# Fitting a helical minibinder to a NifU domain

A binder for this site must cover exposed nonpolar side chains, lie against a glycine-bearing helix and accommodate positively charged arginines nearby. The site belongs to the NIF system FeS cluster assembly NifU C-terminal domain-containing protein from Hyphomicrobiales, and the 87-residue minibinder meets it with two helices. All structures and binding outcomes here are computed rather than measured.

Target sequence: MTTLDSGGCPRSEGSSASEAETMRLILQAIAEARPGIQADGGDIEFLGLRGHRVEVRLTGKCLTCALAGQTLGAIRRRLMEALDQPVMVVPIME

Starting binder: SNMYYESFKNAAEPIEEAIEKLIAKKKKDKRREVFLKMLISMIDWLIRDYFEQHKKGKISKKYQKKTERFINRLKRQKRLIKRLLAQ

Backbone model:
């Protein structure tokens, strides 16, 4: 717990606080999805946020197969509902 | 508004780029096959998401035609991938 000293869930309208809230929601959505991914024999790693592109790496047999779209789509839908700006989840395949 | 279209475009363009790269590699291997199947799954989800949001009235009439053109392009790419996987 080192991002902000208090580590709260800030909800703000400032540009810097808005960016921190966006990052927090992204990391939270990925963290919430990760146990299910791991139970299916895979994993997900957050690589970065570039503009509105949430870049991730998927590993494991099941996540690089037909189920990956469902997993990434669910994360994207959760973020679309939580954020008031467009986002997409982009798998980095190399 | 156009926010849905921009979000759809931003999700779909990386998928198209990934398809182009995988097809251009020419080397057929198990990892290429796995990635192509993953891309099909992502296309299917994105198209389903569009029609669910359209049903909820969240698609601007101004951008409906553009988004559905994009969907038709994605469907063609999916058909190409399925053909390649059947070889």
């Amino acid at each position: 717990m080192t991002t902000l000293d208090s580590g709260g869930c800030p909800r703000s309208e400032g540009s810097s606080a808005s960016e921190a809230e966006t990052m927090r929601l992204i990391l939270q959505a990925i963290a919430e999805a990760r146990p299910g991914i791991q139970a299916d024999g895979g994993d997900i790693e957050f690589l970065g946020l570039r503009g509105h592109r949430v870049e991730v790496r998927l590993t494991g047999k099941c996540l690089t197969c037909a189920l990956a779209g469902q997993t990434l789509g669910a994360i994207r839908r959760r973020l679309m509902e939580a954020l008031d700006q467009p986002v997409m989840v982009v798998p980095i395949m190399e | 508004s156009n926010m849905y279209y921009e979000s759809f475009k931003n999700a779909a363009e990386p998928i198209e780029e990934a398809i182009e790269k995988l097809i251009a590699k020419k080397k057929k291997d198990k990892r290429r096959e796995v990635f192509l199947k993953m891309l099909i799954s992502m296309i299917d989800w994105l198209i389903r998401d569009y029609f669910e949001q359209h049903k909820k009235g969240k698609i601007s009439k101004k951008y409906q035609k553009k988004t559905e053109r994009f969907i038709n392009r994605l469907k063609r790419q999916k058909r190409l991938i399925k053909r390649l996987l059947a070889q």

Each candidate is compared with the baseline, the best design so far. Target residues are labelled as such; all others belong to the binder.

## 1. A11I and F35Y

A11 on helix 1 touches target R76, and F35 on helix 2 touches target M93. Swapping both is predicted to be damaging. No reliable complex emerges; added bulk may be responsible, but the two swaps cannot be separated.

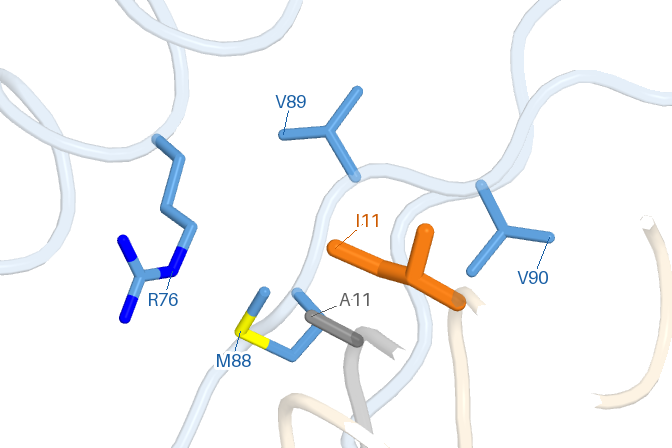
A11I near target R76 and M88, with the old side chain gray, the new one orange and target residues blue. The close-ups each come from a single predicted structure, whose polar contacts are dashed; the text counts only contacts that most of the models share.

## 2. E17R

E17 on helix 1 has no consistent partner in the starting complex. Reversing its charge leaves predicted binding essentially unchanged. Arginine finds no partner either, which probably explains the indifference, and the baseline stands.

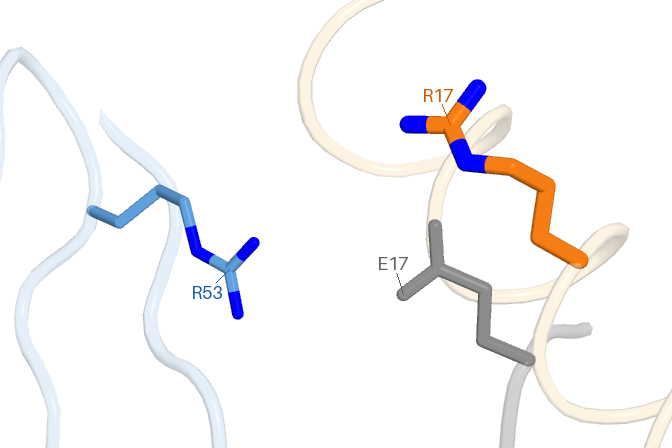
E17R beside target R53.

## 3. W45D

W45 on helix 2 lies across target G69, Q70, G73 and R77. The swap is predicted to stabilize the complex greatly and enters the baseline.

D45 still touches target G69 and forms a salt bridge with target R77. Helix 1 also engages: I15 meets target M88, while P14 touches target R53 and E17 pairs with its charge. A short acid probably complements the arginine while letting the binder settle more closely than the bulky indole allows.

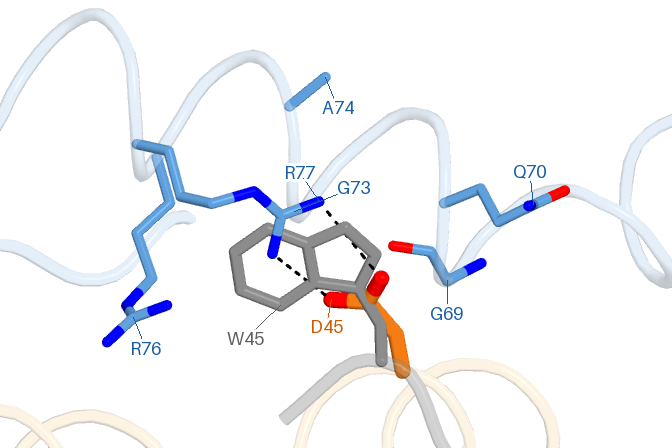
W45D among target G69, Q70, G73 and R77.

## 4. N10M and D45N

N10 on helix 1 rests against target P86, while D45 contacts target G69 and R77. The calculation strongly disfavors this candidate. M10 reaches target H52, P86 and M88. N45 hydrogen-bonds to the backbone of target G69 but loses the salt bridge, a plausible cause, although M10 may contribute.

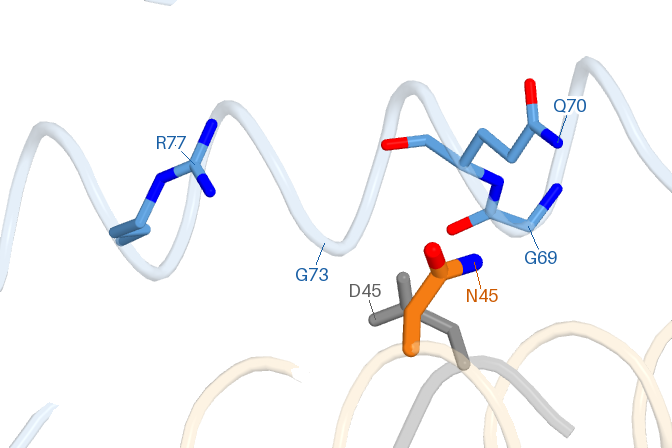
D45N with target G69, Q70 and R77.

## 5. S41F and D45E

S41 on helix 2 hydrogen-bonds to the backbone of target A66 and G69, one turn from D45 and its bridge to target R77. Predicted binding is sharply reduced. The binder cannot be placed reliably, so contacts offer no explanation. Glutamate preserves the charge, but its extra length, the new ring or their combination may fit poorly.

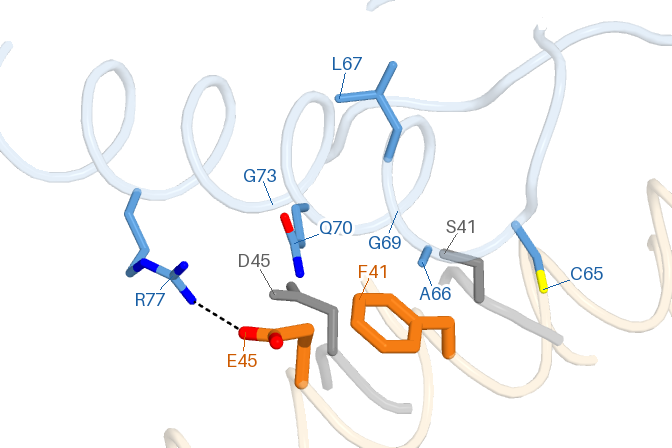
S41F and D45E along target A66, G69 and R77.

## 6. A11L

A11 now sits against target R76 and M88. Leucine here is predicted to be highly damaging, with no dependable binding arrangement. This lone swap suggests room for little more than a methyl group, consistent with the earlier isoleucine candidate.

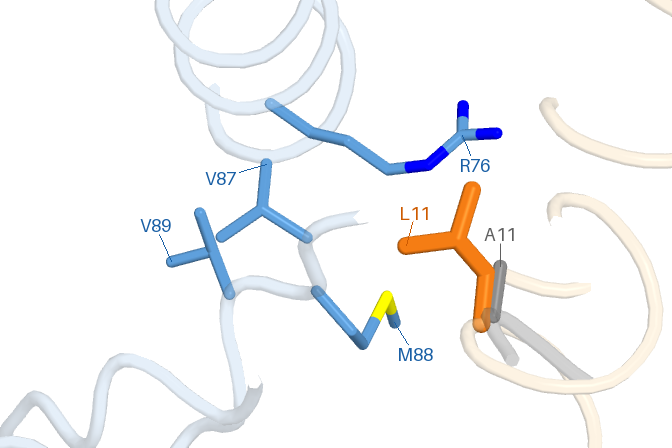
A11L laid onto the earlier design's pose, near target R76 and M88.

## 7. M3R and D45H

M3, early in helix 1, touches target Q85 and P86; D45 pairs with target R77. These swaps are predicted to destabilize the complex severely. R3 finds no lasting partner, and H45 touches target Q70 and G73 without a salt bridge. Both the nonpolar contact and the charge pair are plausibly missed.

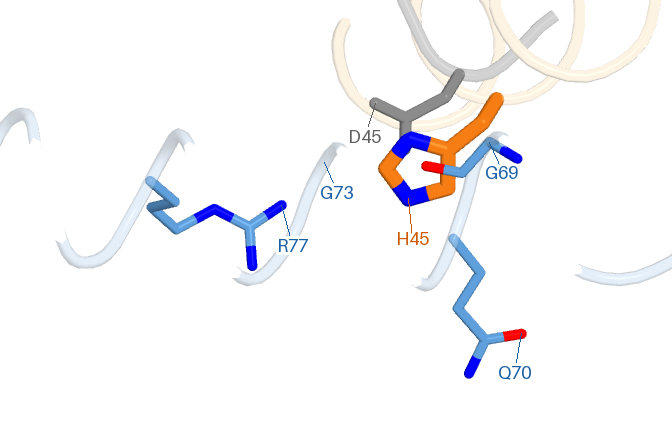
D45H near target Q70, G73 and R77.

## 8. V34M and M42L

On helix 2, V34 meets target C65, and M42 covers target G69, L72 and P91. The pair is heavily disfavored by the calculation. M34 disengages, whereas L42 keeps the same partners, and A11 and I15 lose contacts. Branched leucine may shift the helices, but either swap could be responsible.

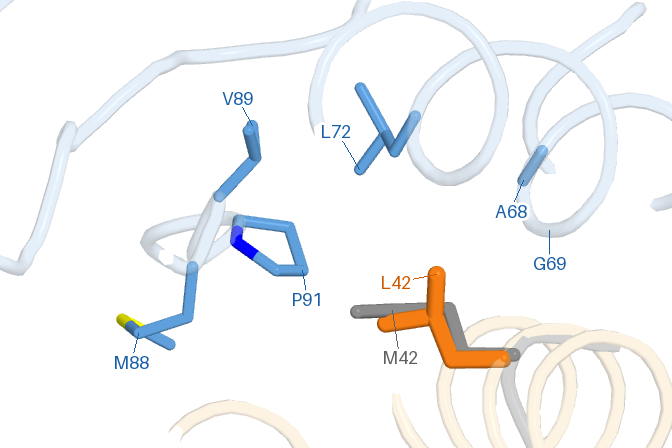
M42L against target G69, L72 and P91.

## 9. M38F

M38 on helix 2 nestles among target L58, A68 and P91. With phenylalanine, predicted binding is greatly reduced. No credible complex is modelled, suggesting that this nonpolar recess cannot accept a broad, rigid ring.

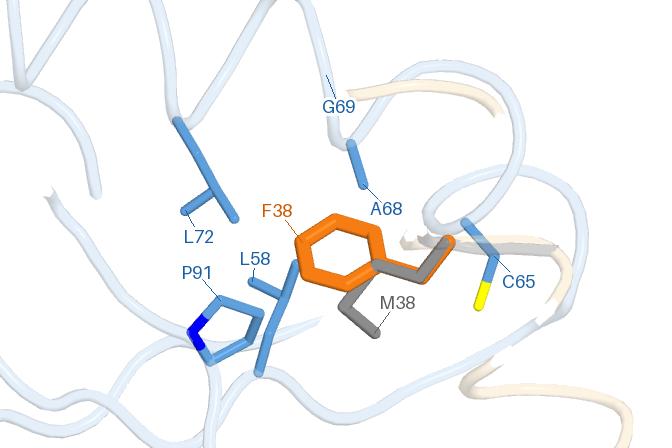
M38F laid onto the earlier design's pose, among target L58, A68 and P91.

## 10. M3G and L46V

M3 contacts target Q85 and P86, while L46 on helix 2 grazes target R76. The swaps are predicted to destabilize the complex. V46 now rests on target R76, but G3 only brushes target P86, and S41 and D45 lose target G69. Glycine may both remove useful surface and loosen the helix, though its effect is not isolated.

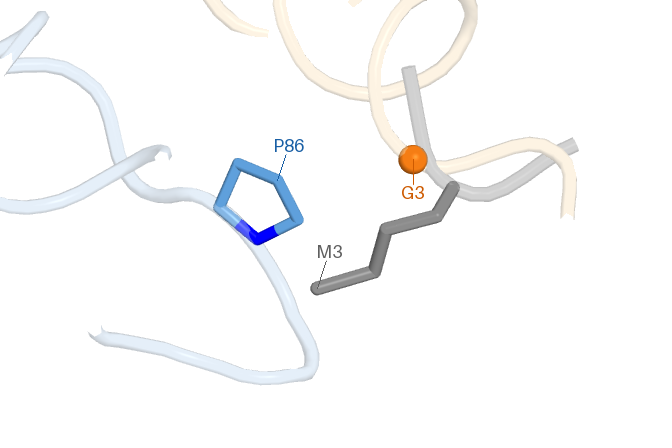
M3G near target P86, with the old binder laid onto the new pose.

## 11. L22V and M38L

L22 on helix 1 touches target M93, and M38 contacts target L58, A68 and P91. This combination is predicted to be advantageous, and both swaps join the baseline.

L38 keeps those partners, while V22 largely withdraws from target M93 and the loop residue K25 meets it. Leucine may fill the recess with less flexibility than methionine and less bulk than phenylalanine, but the credit belongs to the pair.

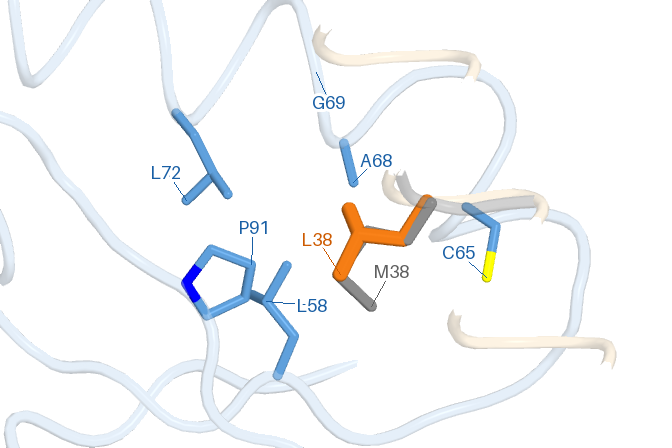
M38L among target L58, A68 and P91.

## 12. P14A and S41F

P14 on helix 1 touches target R53, M88 and V90; S41 hydrogen-bonds to the backbone of target G69. Predicted binding is improved, and both swaps are carried forward.

A14 retains only target R53, F41 lies against target C65 and A66, and M3 gains contacts including target M80. Replacing proline restores a backbone NH and may regularize helix 1, although the new ring could also matter.

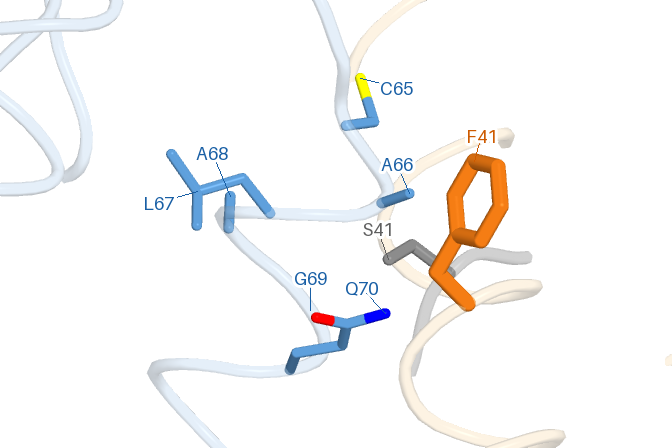
S41F beside target C65, A66 and G69.

## 13. R31Q and V34S

Early in helix 2, R31 forms a salt bridge with target E94, and V34 skims target C65. The swaps are predicted to be tolerated, without displacing the baseline. Q31 touches target M93 and E94, and S34 brushes target L63 and T64. This edge of the interface appears permissive.

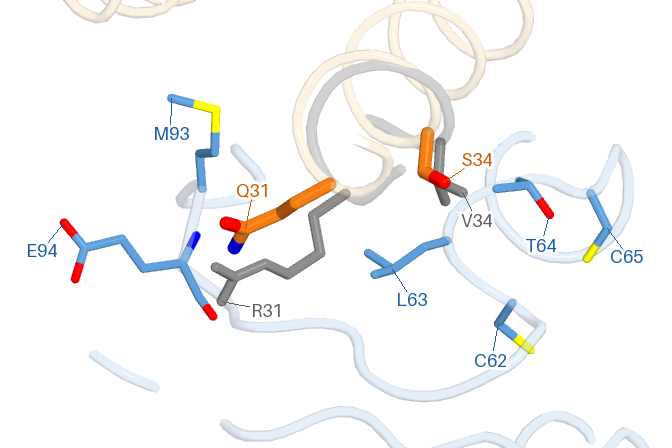
R31Q and V34S near target T64, C65, M93 and E94.

## 14. Y4Q and E13Q

On helix 1, Y4 leans on target M80, and E13 just reaches target R53. Predicted binding is about unchanged, so neither swap is kept. Each glutamine makes only glancing contact with the same partner, suggesting that neither the ring nor the charge contributes much.

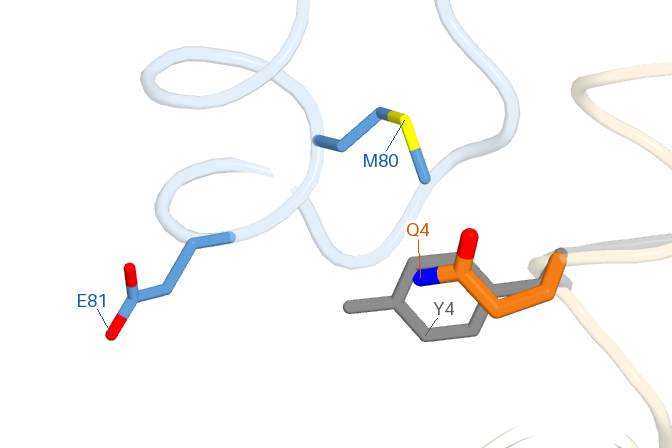
Y4Q beside target M80 and E81.

## 15. E33R and F41S

E33 on helix 2 has no regular partner, while F41 covers target C65 and A66. This candidate is predicted to be tolerated, and the baseline stays. S41 regains hydrogen bonds to the backbone of target A66 and G69, perhaps offsetting the lost ring. That points toward P14A as the source of the earlier gain, although E33R clouds the comparison.

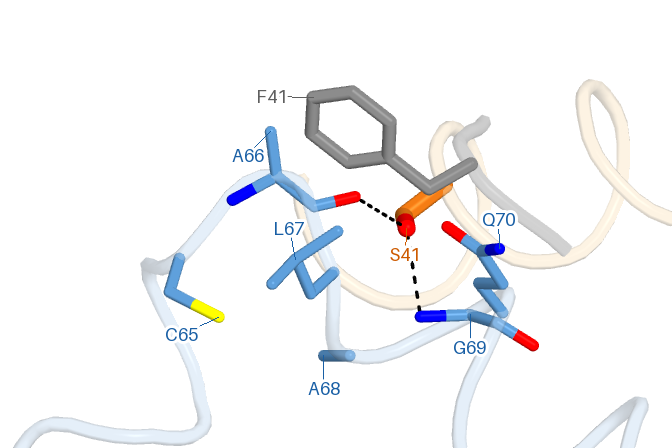
F41S with target C65, A66 and G69.

## 16. A14L and K25Y

A14 touches target R53, and K25 in the loop touches target M93. The calculation strongly disfavors these swaps. L14 adds target M88 and V90, and Y25 keeps target M93, but N10 loses its hydrogen bond to target R53. The larger side chains may gain local contact at the expense of the overall fit.

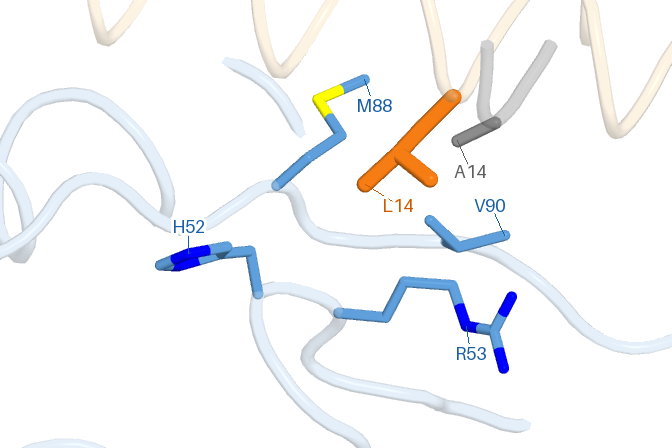
A14L among target R53, M88 and V90.

## 17. N10M and E17Q

N10 hydrogen-bonds to target R53 and the backbone of target P86, while E17 forms a salt bridge with the same arginine. Predicted binding is reduced. M10 spreads over target H52, P86 and M88, and Q17 scarcely reaches target R53. Nonpolar contact apparently fails to repay the lost polar network.

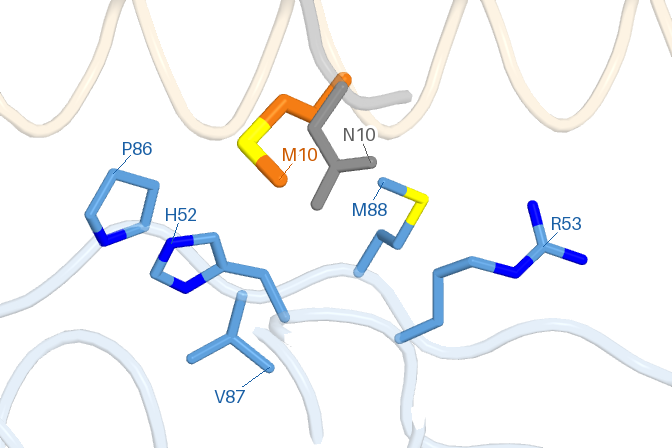
N10M near target H52, R53, P86 and M88.

## What the target wants

The best design is candidate 12, which carries P14A, L22V, M38L, S41F and W45D. Its interface is confidently modelled, and its predicted binding is far better than that of the start.

Final binder: SNMYYESFKNAAEAIEEAIEKVIAKKKKDKRREVFLKLLIFMIDDLIRDYFEQHKKGKISKKYQKKTERFINRLKRQKRLIKRLLAQ

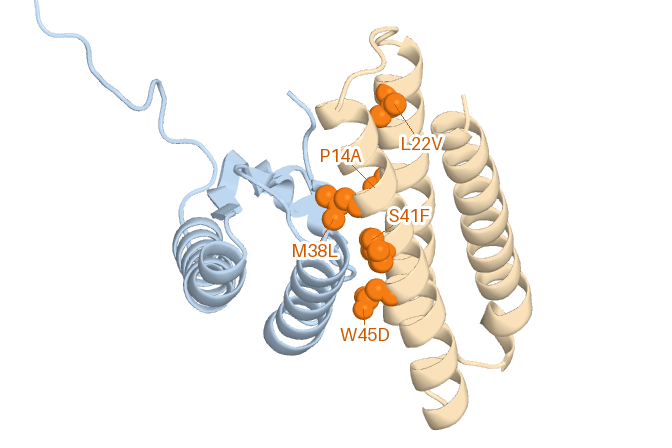
The final complex, with the target pale blue, the binder pale orange and side chains that differ from the start as orange spheres.

The predictions favor acidic and polar groups facing the target's arginines: D45 at target R77, D49 and S7 at target R76, and N10 and E17 at target R53. The short acid at position 45 has the clearest support. They also favor nonaromatic hydrophobic side chains, with L38 and M42 around target P91 and M3 near target P86, along with small alanines at positions 11 and 14.

Binder positions 4, 13, 31 and 33 appear forgiving, and position 41 can hold serine or phenylalanine. The calculations argue most directly against bulk at 11 and an aromatic ring at 38. From paired swaps, they also caution against replacing D45 or stripping target R53 of its polar partners.